Recognition of a DUF2023 domain-containing protein by an antibody Fv

Charged side chains are costly to take out of water, and a binder that covers them must offer polar partners in return. This was the problem posed by a site on a bacterial DUF2023 domain-containing protein, where glutamate, lysine and arginine lay among nonpolar residues on helices, loops and a strand.

Target sequence: MATERIIPGEIRIFLNHIYEFKKGVRNMVLYTMSREHEEFAIRRLKNQKISYMIQEVGTNKINLFFGKPECMEAMRHIIIRPLNQLSAEEDFILGAMLGYDLCQQCKRYCNKKEGIKIAV

Starting heavy and light variable domains: VH: EVQLVQSGAEVKKPGASVKVSCKASGYTSTNYFFHWVRQAPGQGLEWIGYIYLSGGHTTYRRKFQGRVTMTADTSTSTVYMELSSLRSEDTAVYYCAREGPLTQPSTYLDYWGQGTLVTVSS VL: DVQVTQSPSSLSASVGDRVTITCRSSQSLLHDNGKNYLSWYLHKPGKAPQLLIYEASNRASGVPDRFSGSGSGTDFTLTISSLQPEDFATYYCQQGYDDLYTFGQGTKVEIK

Predicted complex (target, then binder):
Amino acid sequence: MATERIIPGEIRIFLNHIYEFKKGVRNMVLYTMSREHEEFAIRRLKNQKISYMIQEVGTNKINLFFGKPECMEAMRHIIIRPLNQLSAEEDFILGAMLGYDLCQQCKRYCNKKEGIKIAV
Amino acid sequence: EVQLVQSGAEVKKPGASVKVSCKASGYTSTNYFFHWVRQAPGQGLEWIGYIYLSGGHTTYRRKFQGRVTMTADTSTSTVYMELSSLRSEDTAVYYCAREGPLTQPSTYLDYWGQGTLVTVSS
Amino acid sequence: DVQVTQSPSSLSASVGDRVTITCRSSQSLLHDNGKNYLSWYLHKPGKAPQLLIYEASNRASGVPDRFSGSGSGTDFTLTISSLQPEDFATYYCQQGYDDLYTFGQGTKVEIK
């Protein structure tokens, strides 16, 4: 029936990310979602044999990384800390791997380096 | 090196419950699936189910649904399997095993615990 | 549910023999990513099972090259090119195509 066909917005976005990944639009995805949808996401990725990693964000959200095995292996070395605690270099690597606009990533990098207080 | 260390042998009467523990060491991530597999005397390996350590997500073989409960304690990297309403047919060695790394698609069990003998007798 | 069936159930062999064990699946284990989700294990009494082969043909770390896996779809083979004394054990195939892992019934390799 109609109410049984309602798919939560976060699930629709997640499924679109899988579609884009499978079409080759990107090699890696980062998606922050409510923990209530974690089971669905894991089951879907596991069944489709897509490499993934999960990082808990507080008590009720996750950062879901999925993509090509090489990308996930690289990310395993970076996501040992919360994303807001990454160095400027780690943050730049993440953005580049996610395929963000290079010039915007360079601006973001430079702003982070300039925002560091120097005690000299 | 990854190690899975299970709790000791148990002797139970029919109708009782048993809870077996499996402590993992040698890595720092909670992004792993842990499986339980048993072998009754003279029988082959029988898959029971798995638990995802971080999220507690479980999947059980239909045969065991309603009698098995898997739980995890992420602070100690320990997973548990509880089997209730025990029968003599549940006498077996119970193994925990880790699924291979999630950063590569994995459908195999690369590290195994030493096994826990559970004996159900009247 | 996906079922896997091994043949033979047991065999007798001598050190140095070539041993072949087959595993047949009730449905294809070939995923659309081109990989076959079939694994092989060795199990000795009193010891934990040991992974030998994953994805039909890849040897696990530390497994001697006398062990090889082959096959695709529904038919798979484990071959031991020259049996050693430590290879007398029971061997299992395991499908991992779905979330409900299934082991074959096992093949016992005994000393002749």
């Amino acid at each position: 029936m109609a109410t049984e066909r309602i798919i939560p917005g976060e699930i629709r976005i997640f499924l679109n990310h899988i579609y884009e990944f499978k079409k080759g639009v990107r090699n890696m995805v980062l998606y922050t979602m409510s923990r209530e949808h974690e089971e669905f996401a894991i089951r879907r990725l596991k069944n489709q044999k897509i490499s993934y990693m999960i990082q808990e964000v507080g008590t009720n959200k996750i950062n879901l990384f999925f993509g090509k095995p090489e990308c996930m292996e690289a990310m395993r070395h970076i996501i040992i800390r919360p994303l807001n605690q990454l160095s400027a270099e780690e943050d730049f690597i993440l953005g580049a791997m996610l395929g963000y606009d290079l010039c915007q990533q360079c601006k973001r990098y430079c702003n982070k380096k300039e925002g560091i207080k120097i005690a000299v | 090196e990854v190690q899975l260390v299970q709790s000791g042998a148990e002797v139970k009467k029919p109708g009782a419950s048993v809870k077996v523990s499996c402590k993992a060491s040698g890595y720092t991530s909670t992004n792993y699936f842990f499986h339980w597999v048993r072998q009754a005397p003279g029988q082959g390996l029988e898959w029971i189910g798995y638990i995802y350590l971080s999220g507690g997500h479980t999947t059980y073989r239909r045969k065991f649904q309603g009698r098995v409960t898997m739980t995890a304690d992420t602070s100690t990297s320990t997973v548990y399997m509880e089997l209730s309403s025990l029968r003599s047919e549940d006498t077996a060695v119970y193994y925990c095993a880790r699924e291979g790394p999630l950063t590569q698609p994995s459908t195999y069990l690369d590290y195994w615990g030493q096994g826990t003998l559970v004996t159900v007798s009247s | 549910d996906v079922q896997v069936t091994q043949s033979p159930s047991s065999l007798s062999a001598s050190v140095g023999d070539r041993v072949t064990i087959t595993c047949r699946s009730s449905q294809s284990l070939l995923h659309d990513n081109g990989k076959n989700y079939l694994s092989w294990y060795l199990h000795k009494p009193g010891k934990a099972p040991q992974l030998l082969i994953y994805e039909a043909s890849n040897r696990a770390s530390g497994v001697p090259d006398r062990f090889s896996g082959s096959g695709s779809g529904t038919d798979f083979t484990l071959t031991i090119s020259s049996l050693q004394p430590e290879d007398f054990a029971t061997y299992y195939c395991q499908q991992g195509y779905d979330d409900l892992y299934t082991f074959g019934q096992g093949t016992k390799v005994e000393i002749k």

Numbering ran sequentially along each chain. Antibody residues are labelled heavy or light here, and unlabelled residues belong to the target. At the outset, the first two heavy-chain loops met the helix bearing Ile42 and Lys46, the third reached the strand at Ser51 and Tyr52, and the light chain gathered around Lys49.

Each step was compared with the best design so far, called the template. All structures and outcomes were model predictions, and none was tested by experiment.

1. In predicted binding, heavy p.Thr59Ile was neither a gain nor a loss. Isoleucine rested against Arg43, which threonine had only grazed, while heavy Ser54 lost its hydrogen bonds to Arg35 and Glu56. The changes may have offset each other, and the template was retained.

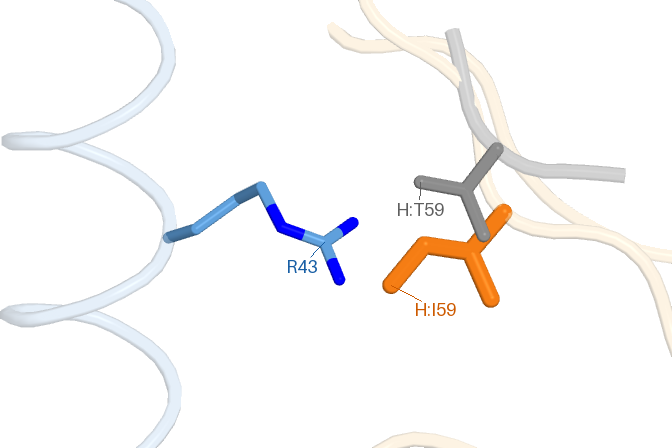
Heavy p.Thr59Ile beside Arg43, with the old side chain in gray, the new one in orange and target residues in blue. Dashes in these pictures mark polar contacts in a single prediction; the text counts only contacts that most of the models share.

2. When introduced into the template, heavy p.Asn31Phe had no appreciable effect on computed binding and was set aside. Asparagine had hydrogen-bonded to the Ile54 backbone. The ring gave up that bond but touched Arg35, Glu38, Ile54, Glu56 and Ile62, as polar contacts shifted elsewhere. Wider contact alone evidently brought no advantage.

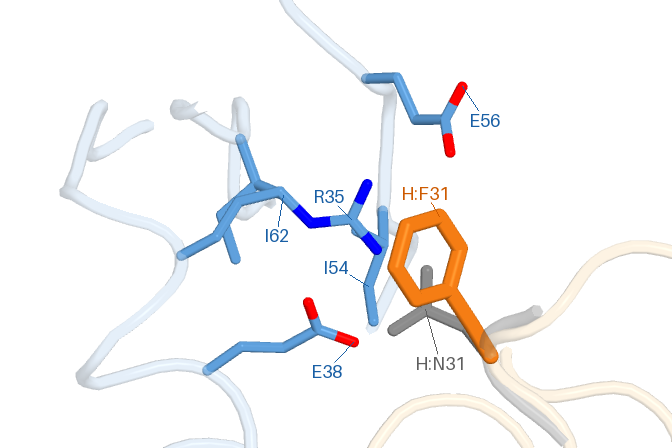
Heavy p.Asn31Phe among Arg35, Glu38, Ile54, Glu56 and Ile62, with the old binder superposed on the new pose.

3. The heavy p.His57Phe variant looked like a far better binder in the model and became the template. Histidine had hydrogen-bonded to Glu39, whereas phenylalanine lay across Glu39, Ile42 and Arg43. Ile42 and the methylene groups of its charged neighbours probably formed a patch suited to a nonpolar ring. Heavy Tyr50 also gained a hydrogen bond to Arg43 and light Asp32 a salt bridge to Lys22, although heavy Ser54 lost its hydrogen bonds.

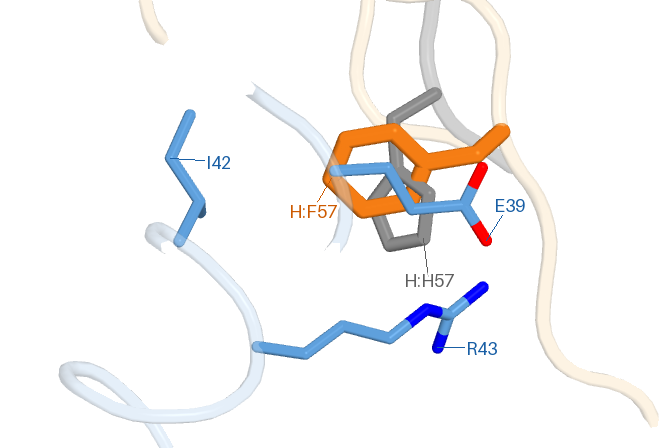
Heavy p.His57Phe with Glu39, Ile42 and Arg43.

4. With heavy p.Phe57Leu, the antibody was expected to bind less tightly, so phenylalanine stayed. The smaller leucine still met Ile42 and Arg43 but no longer covered Glu39, and the bond from heavy Tyr50 to Arg43 disappeared. Nonpolar character alone seemed insufficient.

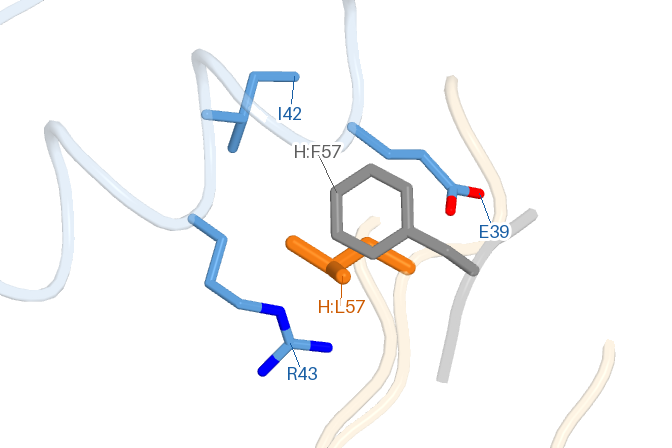
Heavy p.Phe57Leu with Glu39, Ile42 and Arg43.

5. By the model's reckoning, the variant combining heavy p.Phe57Tyr and light p.Asp32Thr was a far weaker binder, and it was dropped. One mutation added a hydroxyl to the ring on the helix, and the other removed the charge paired with Lys22. The complex could not be modelled reliably, and neither mutation could be blamed alone.

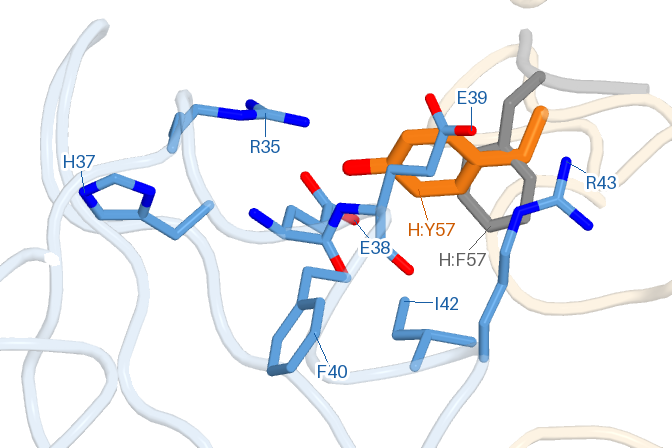
Heavy p.Phe57Tyr near Glu38, Glu39, Ile42 and Arg43, with the variant superposed on the earlier design's pose.

6. For light p.Tyr37Trp, the predicted consequence was much poorer binding, and the template stood. Tyrosine had lain against Lys49. The larger indole may have crowded the residues around that lysine, but no dependable pose emerged to show this.

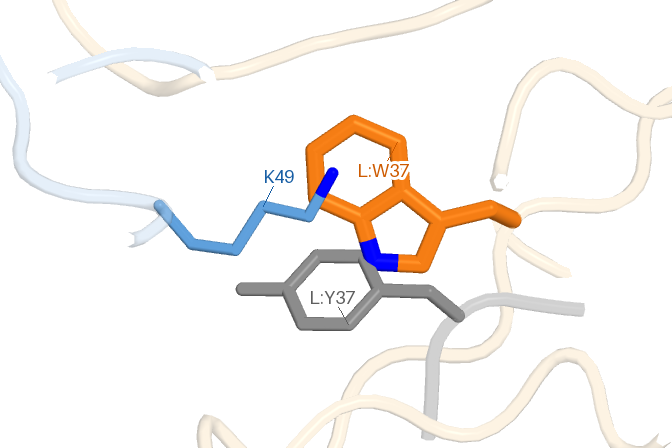
Light p.Tyr37Trp with Lys49.

7. In terms of modelled binding, heavy p.Leu102Val was an improvement and was carried forward. Leucine had only brushed Ser51 and Tyr52 in the template, whereas valine sat against Tyr52 and shared a backbone-to-backbone hydrogen bond with it. Leucine had made the same contacts in the starting design, so β-branched valine, which favors an extended backbone, perhaps steadied a pairing available to both.

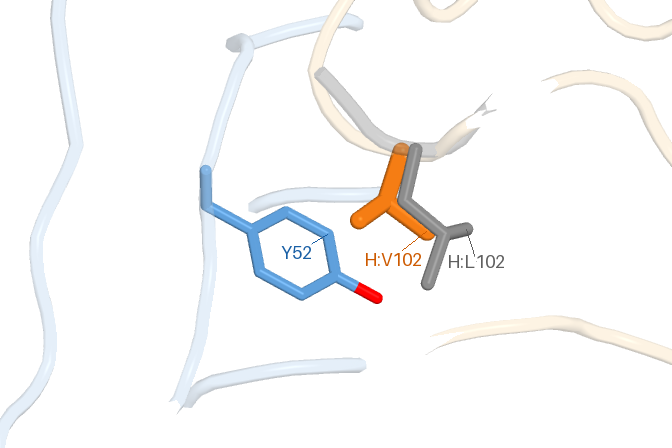
Heavy p.Leu102Val with target Tyr52.

8. Introduced into the new template, heavy p.Phe57Met impaired predicted binding and was not kept. Methionine reached Glu39, Ile42 and Arg43 as phenylalanine had, but a flexible chain may have covered them less well than a flat ring. Heavy Tyr52 also parted from target Tyr52, and heavy Ser54 lost a hydrogen bond to Glu38.

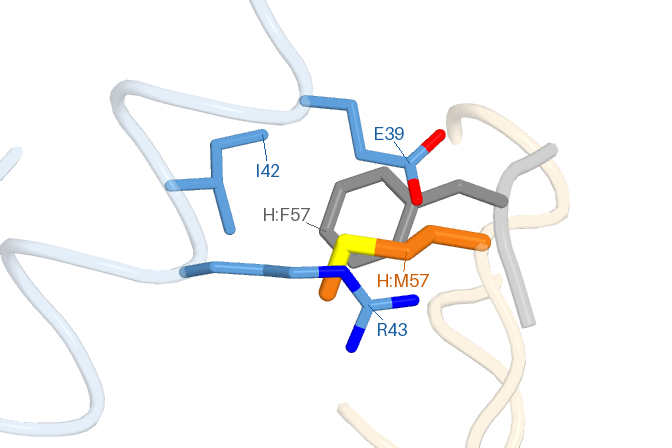
Heavy p.Phe57Met with Glu39, Ile42 and Arg43.

9. The heavy p.Val102Lys variant looked like a far worse binder in the prediction and was discarded. The pairing with target Tyr52 vanished, and the antibody adopted a different pose in which lysine scarcely reached Glu36. A long, charged side chain appeared ill suited to the place beside the strand.

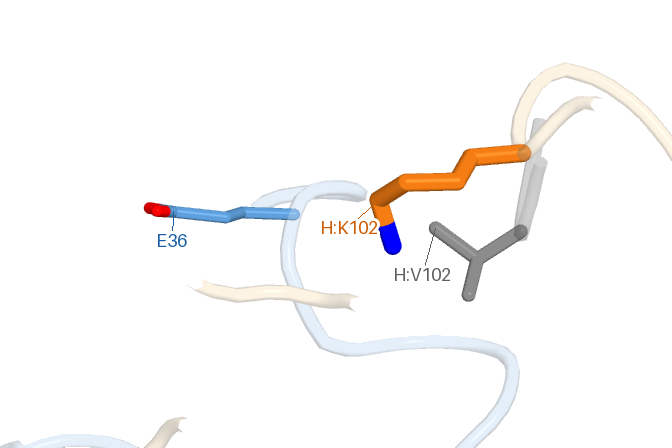
Heavy p.Val102Lys near Glu36, with the old binder superposed on the new pose.

10. With heavy p.Phe57Tyr alone, binding was expected to be less tight, and the template was unchanged. Tyrosine hydrogen-bonded to Glu38 and lay against Glu38 and Glu39, leaving Ile42 and Arg43. Satisfying the hydroxyl may have drawn the ring off the nonpolar patch.

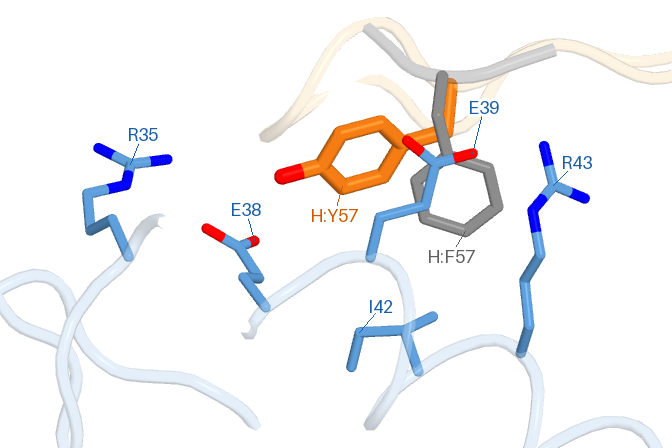
Heavy p.Phe57Tyr with Arg35, Glu38, Glu39, Ile42 and Arg43.

11. The model judged the heavy p.Phe33Trp variant a weaker binder, and it was not adopted. Tryptophan preserved the contacts with Ile42 and Lys46 and added a hydrogen bond to target Tyr52. However, heavy Tyr52 lost contact with that residue, and heavy Ser54 lost its bonds to Arg35 and Glu38. Accommodating the larger ring apparently cost more than it returned.

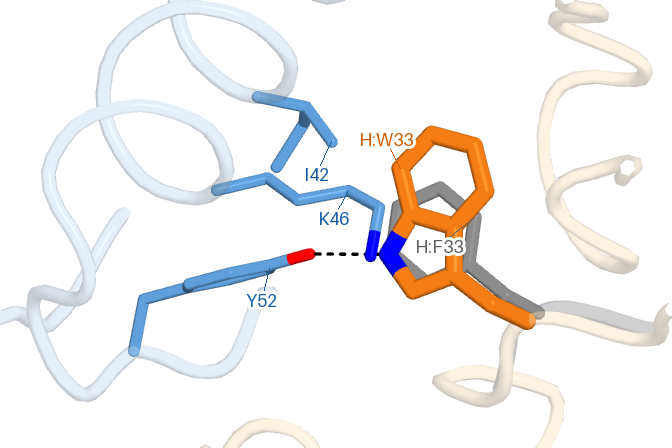
Heavy p.Phe33Trp with target Ile42, Lys46 and Tyr52.

12. For light p.Tyr101Trp, the computed result was poorer binding, so tyrosine remained. It had hydrogen-bonded to Lys46, whereas tryptophan found no lasting partner on the target. The backbone bond between heavy Val102 and target Tyr52 was also lost, suggesting that the disturbance spread across the interface.

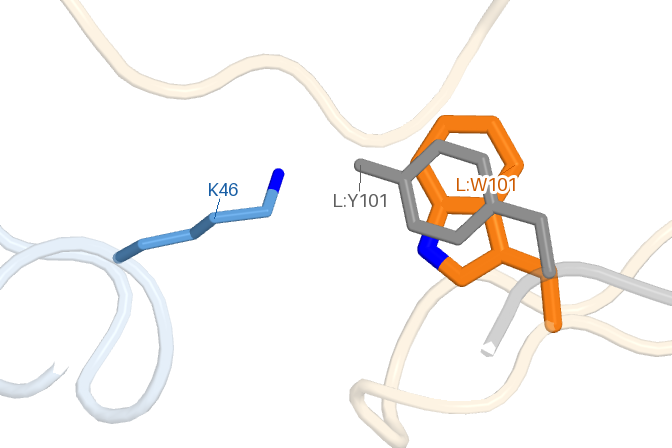
Light p.Tyr101Trp with Lys46.

13. In predicted binding, heavy p.Ser54Trp together with light p.Tyr101Ile was a large setback, and neither was kept. The serine's hydrogen bonds to Arg35 and Glu38 were lost, as was the tyrosine's to Lys46. In an altered pose, tryptophan met Pro8 and His37, while isoleucine made no persistent contact. Their separate contributions were unresolved.

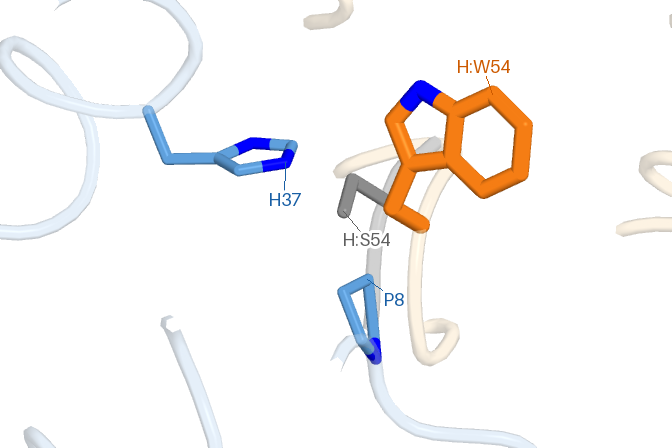
Heavy p.Ser54Trp near Pro8 and His37, with the old binder superposed on the new pose.

14. When placed in the template, light p.Tyr101Thr weakened modelled binding and was set aside. Threonine offered a hydroxyl, but presumably on too short a side chain to reach Lys46, and it made no stable target contact. Heavy Ser54 again lost its bonds to Arg35 and Glu38.

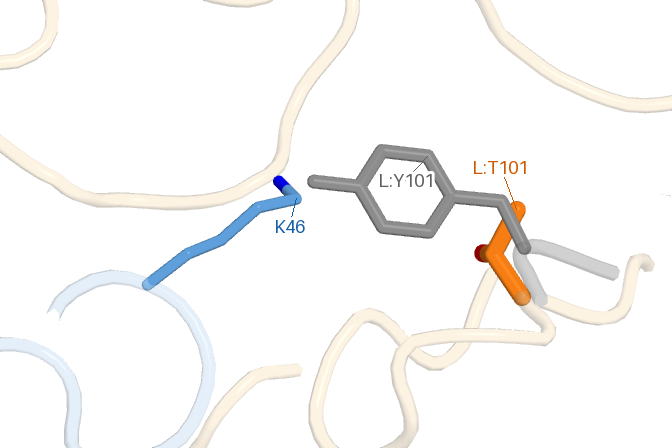
Light p.Tyr101Thr with Lys46.

15. The variant with heavy p.Gly55Leu and heavy p.Thr103Trp looked like a better binder in the model and became the template. Leucine rested on Glu38 and Glu39, where glycine had made little contact. Tryptophan kept the backbone hydrogen bond to Ser51 and lay against Arg76 instead of Met72. Either the added helix coverage or a favorable indole–arginine contact could have outweighed the hydrogen bonds lost to Ile54 and Arg35, but neither mutation was tried alone.

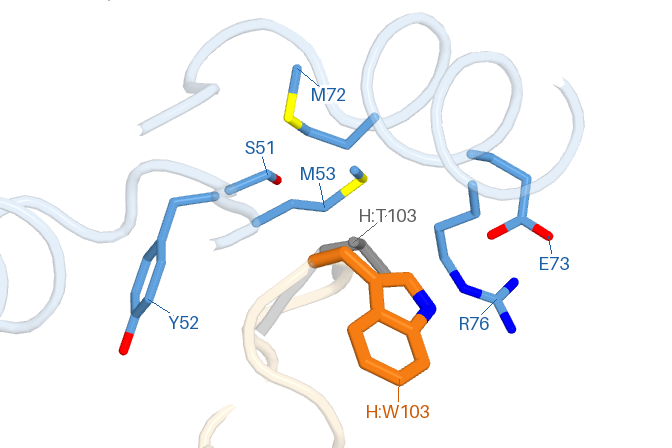
Heavy p.Thr103Trp with target Ser51, Tyr52, Met53, Met72, Glu73 and Arg76.

16. With heavy p.Phe57Ile, the antibody was expected to bind less tightly, and phenylalanine was retained. Isoleucine still touched Glu39, Ile42 and Arg43, but heavy Leu55 lost contact with Glu39. A branched side chain seemed a poorer fit than the ring, even though heavy Trp103 gained a hydrogen bond to Glu73.

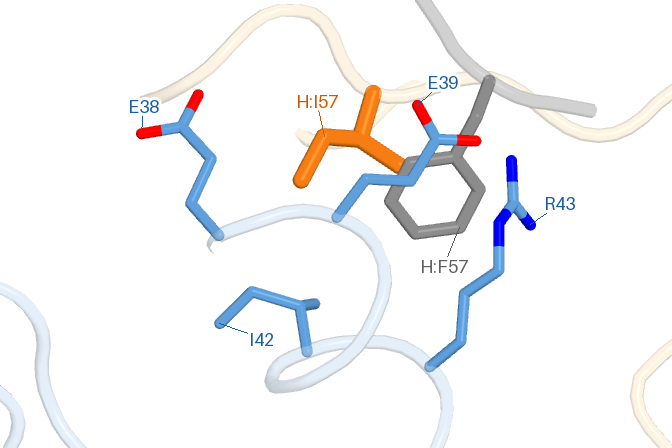
Heavy p.Phe57Ile with Glu38, Glu39, Ile42 and Arg43.

17. By the model's estimate, heavy p.Tyr50Trp with light p.Tyr37Asp gave a weaker binder, and the template stood. Tryptophan maintained the contact with Lys46, but aspartate, despite its complementary charge, hardly reached Lys49. Loss of the ring against that lysine was a plausible cause, although the paired mutations prevented a firm attribution.

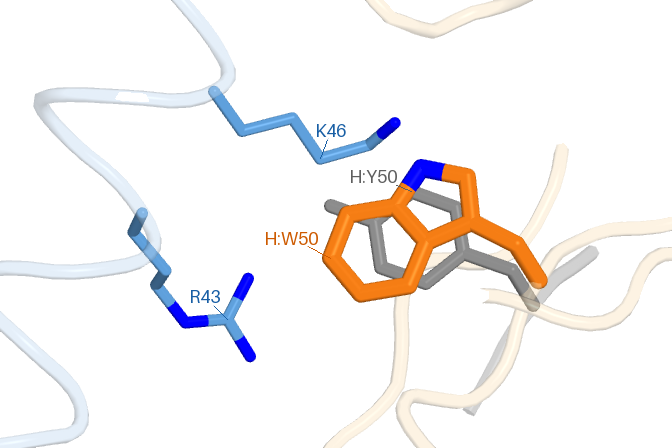
Heavy p.Tyr50Trp with Arg43 and Lys46.

The best design overall was the template from step 15, predicted to bind far better than the start and modelled with a confident interface. It carried p.Gly55Leu, p.His57Phe, p.Leu102Val and p.Thr103Trp, all in the heavy chain.

Final sequences: VH: EVQLVQSGAEVKKPGASVKVSCKASGYTSTNYFFHWVRQAPGQGLEWIGYIYLSLGFTTYRRKFQGRVTMTADTSTSTVYMELSSLRSEDTAVYYCAREGPVWQPSTYLDYWGQGTLVTVSS VL: DVQVTQSPSSLSASVGDRVTITCRSSQSLLHDNGKNYLSWYLHKPGKAPQLLIYEASNRASGVPDRFSGSGSGTDFTLTISSLQPEDFATYYCQQGYDDLYTFGQGTKVEIK

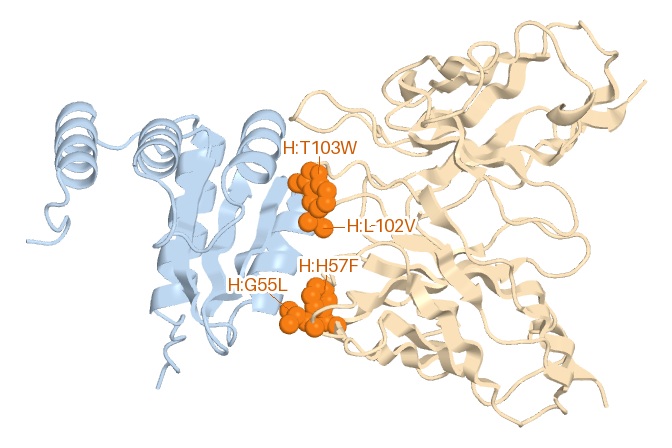
The whole final complex, with the target in pale blue, the binder in pale orange and side chains that differ from the start as orange spheres.

On the helix, the predictions favored a flat, nonpolar ring at heavy 57, spanning Glu39, Ile42 and Arg43; phenylalanine surpassed histidine, tyrosine, leucine, isoleucine and methionine. At the strand, they favored compact valine at heavy 102, with its backbone bonded to target Tyr52. Heavy Leu55 and heavy Trp103 were favored as a pair.

The target's two central lysines were both covered and given polar partners. Lys46 lay against heavy Phe33 and heavy Tyr50, formed salt bridges with heavy Glu99 and light Asp99, and hydrogen-bonded to light Tyr101. Lys49 rested against light Tyr37 and bonded to the backbones of light Gly96 and light Tyr97. The predictions argued against enlarging heavy 33 or light 37 to tryptophan, replacing light Tyr101, or placing lysine at heavy 102. They favored added nonpolar contact where it fitted the surface and left both lysines with their partners.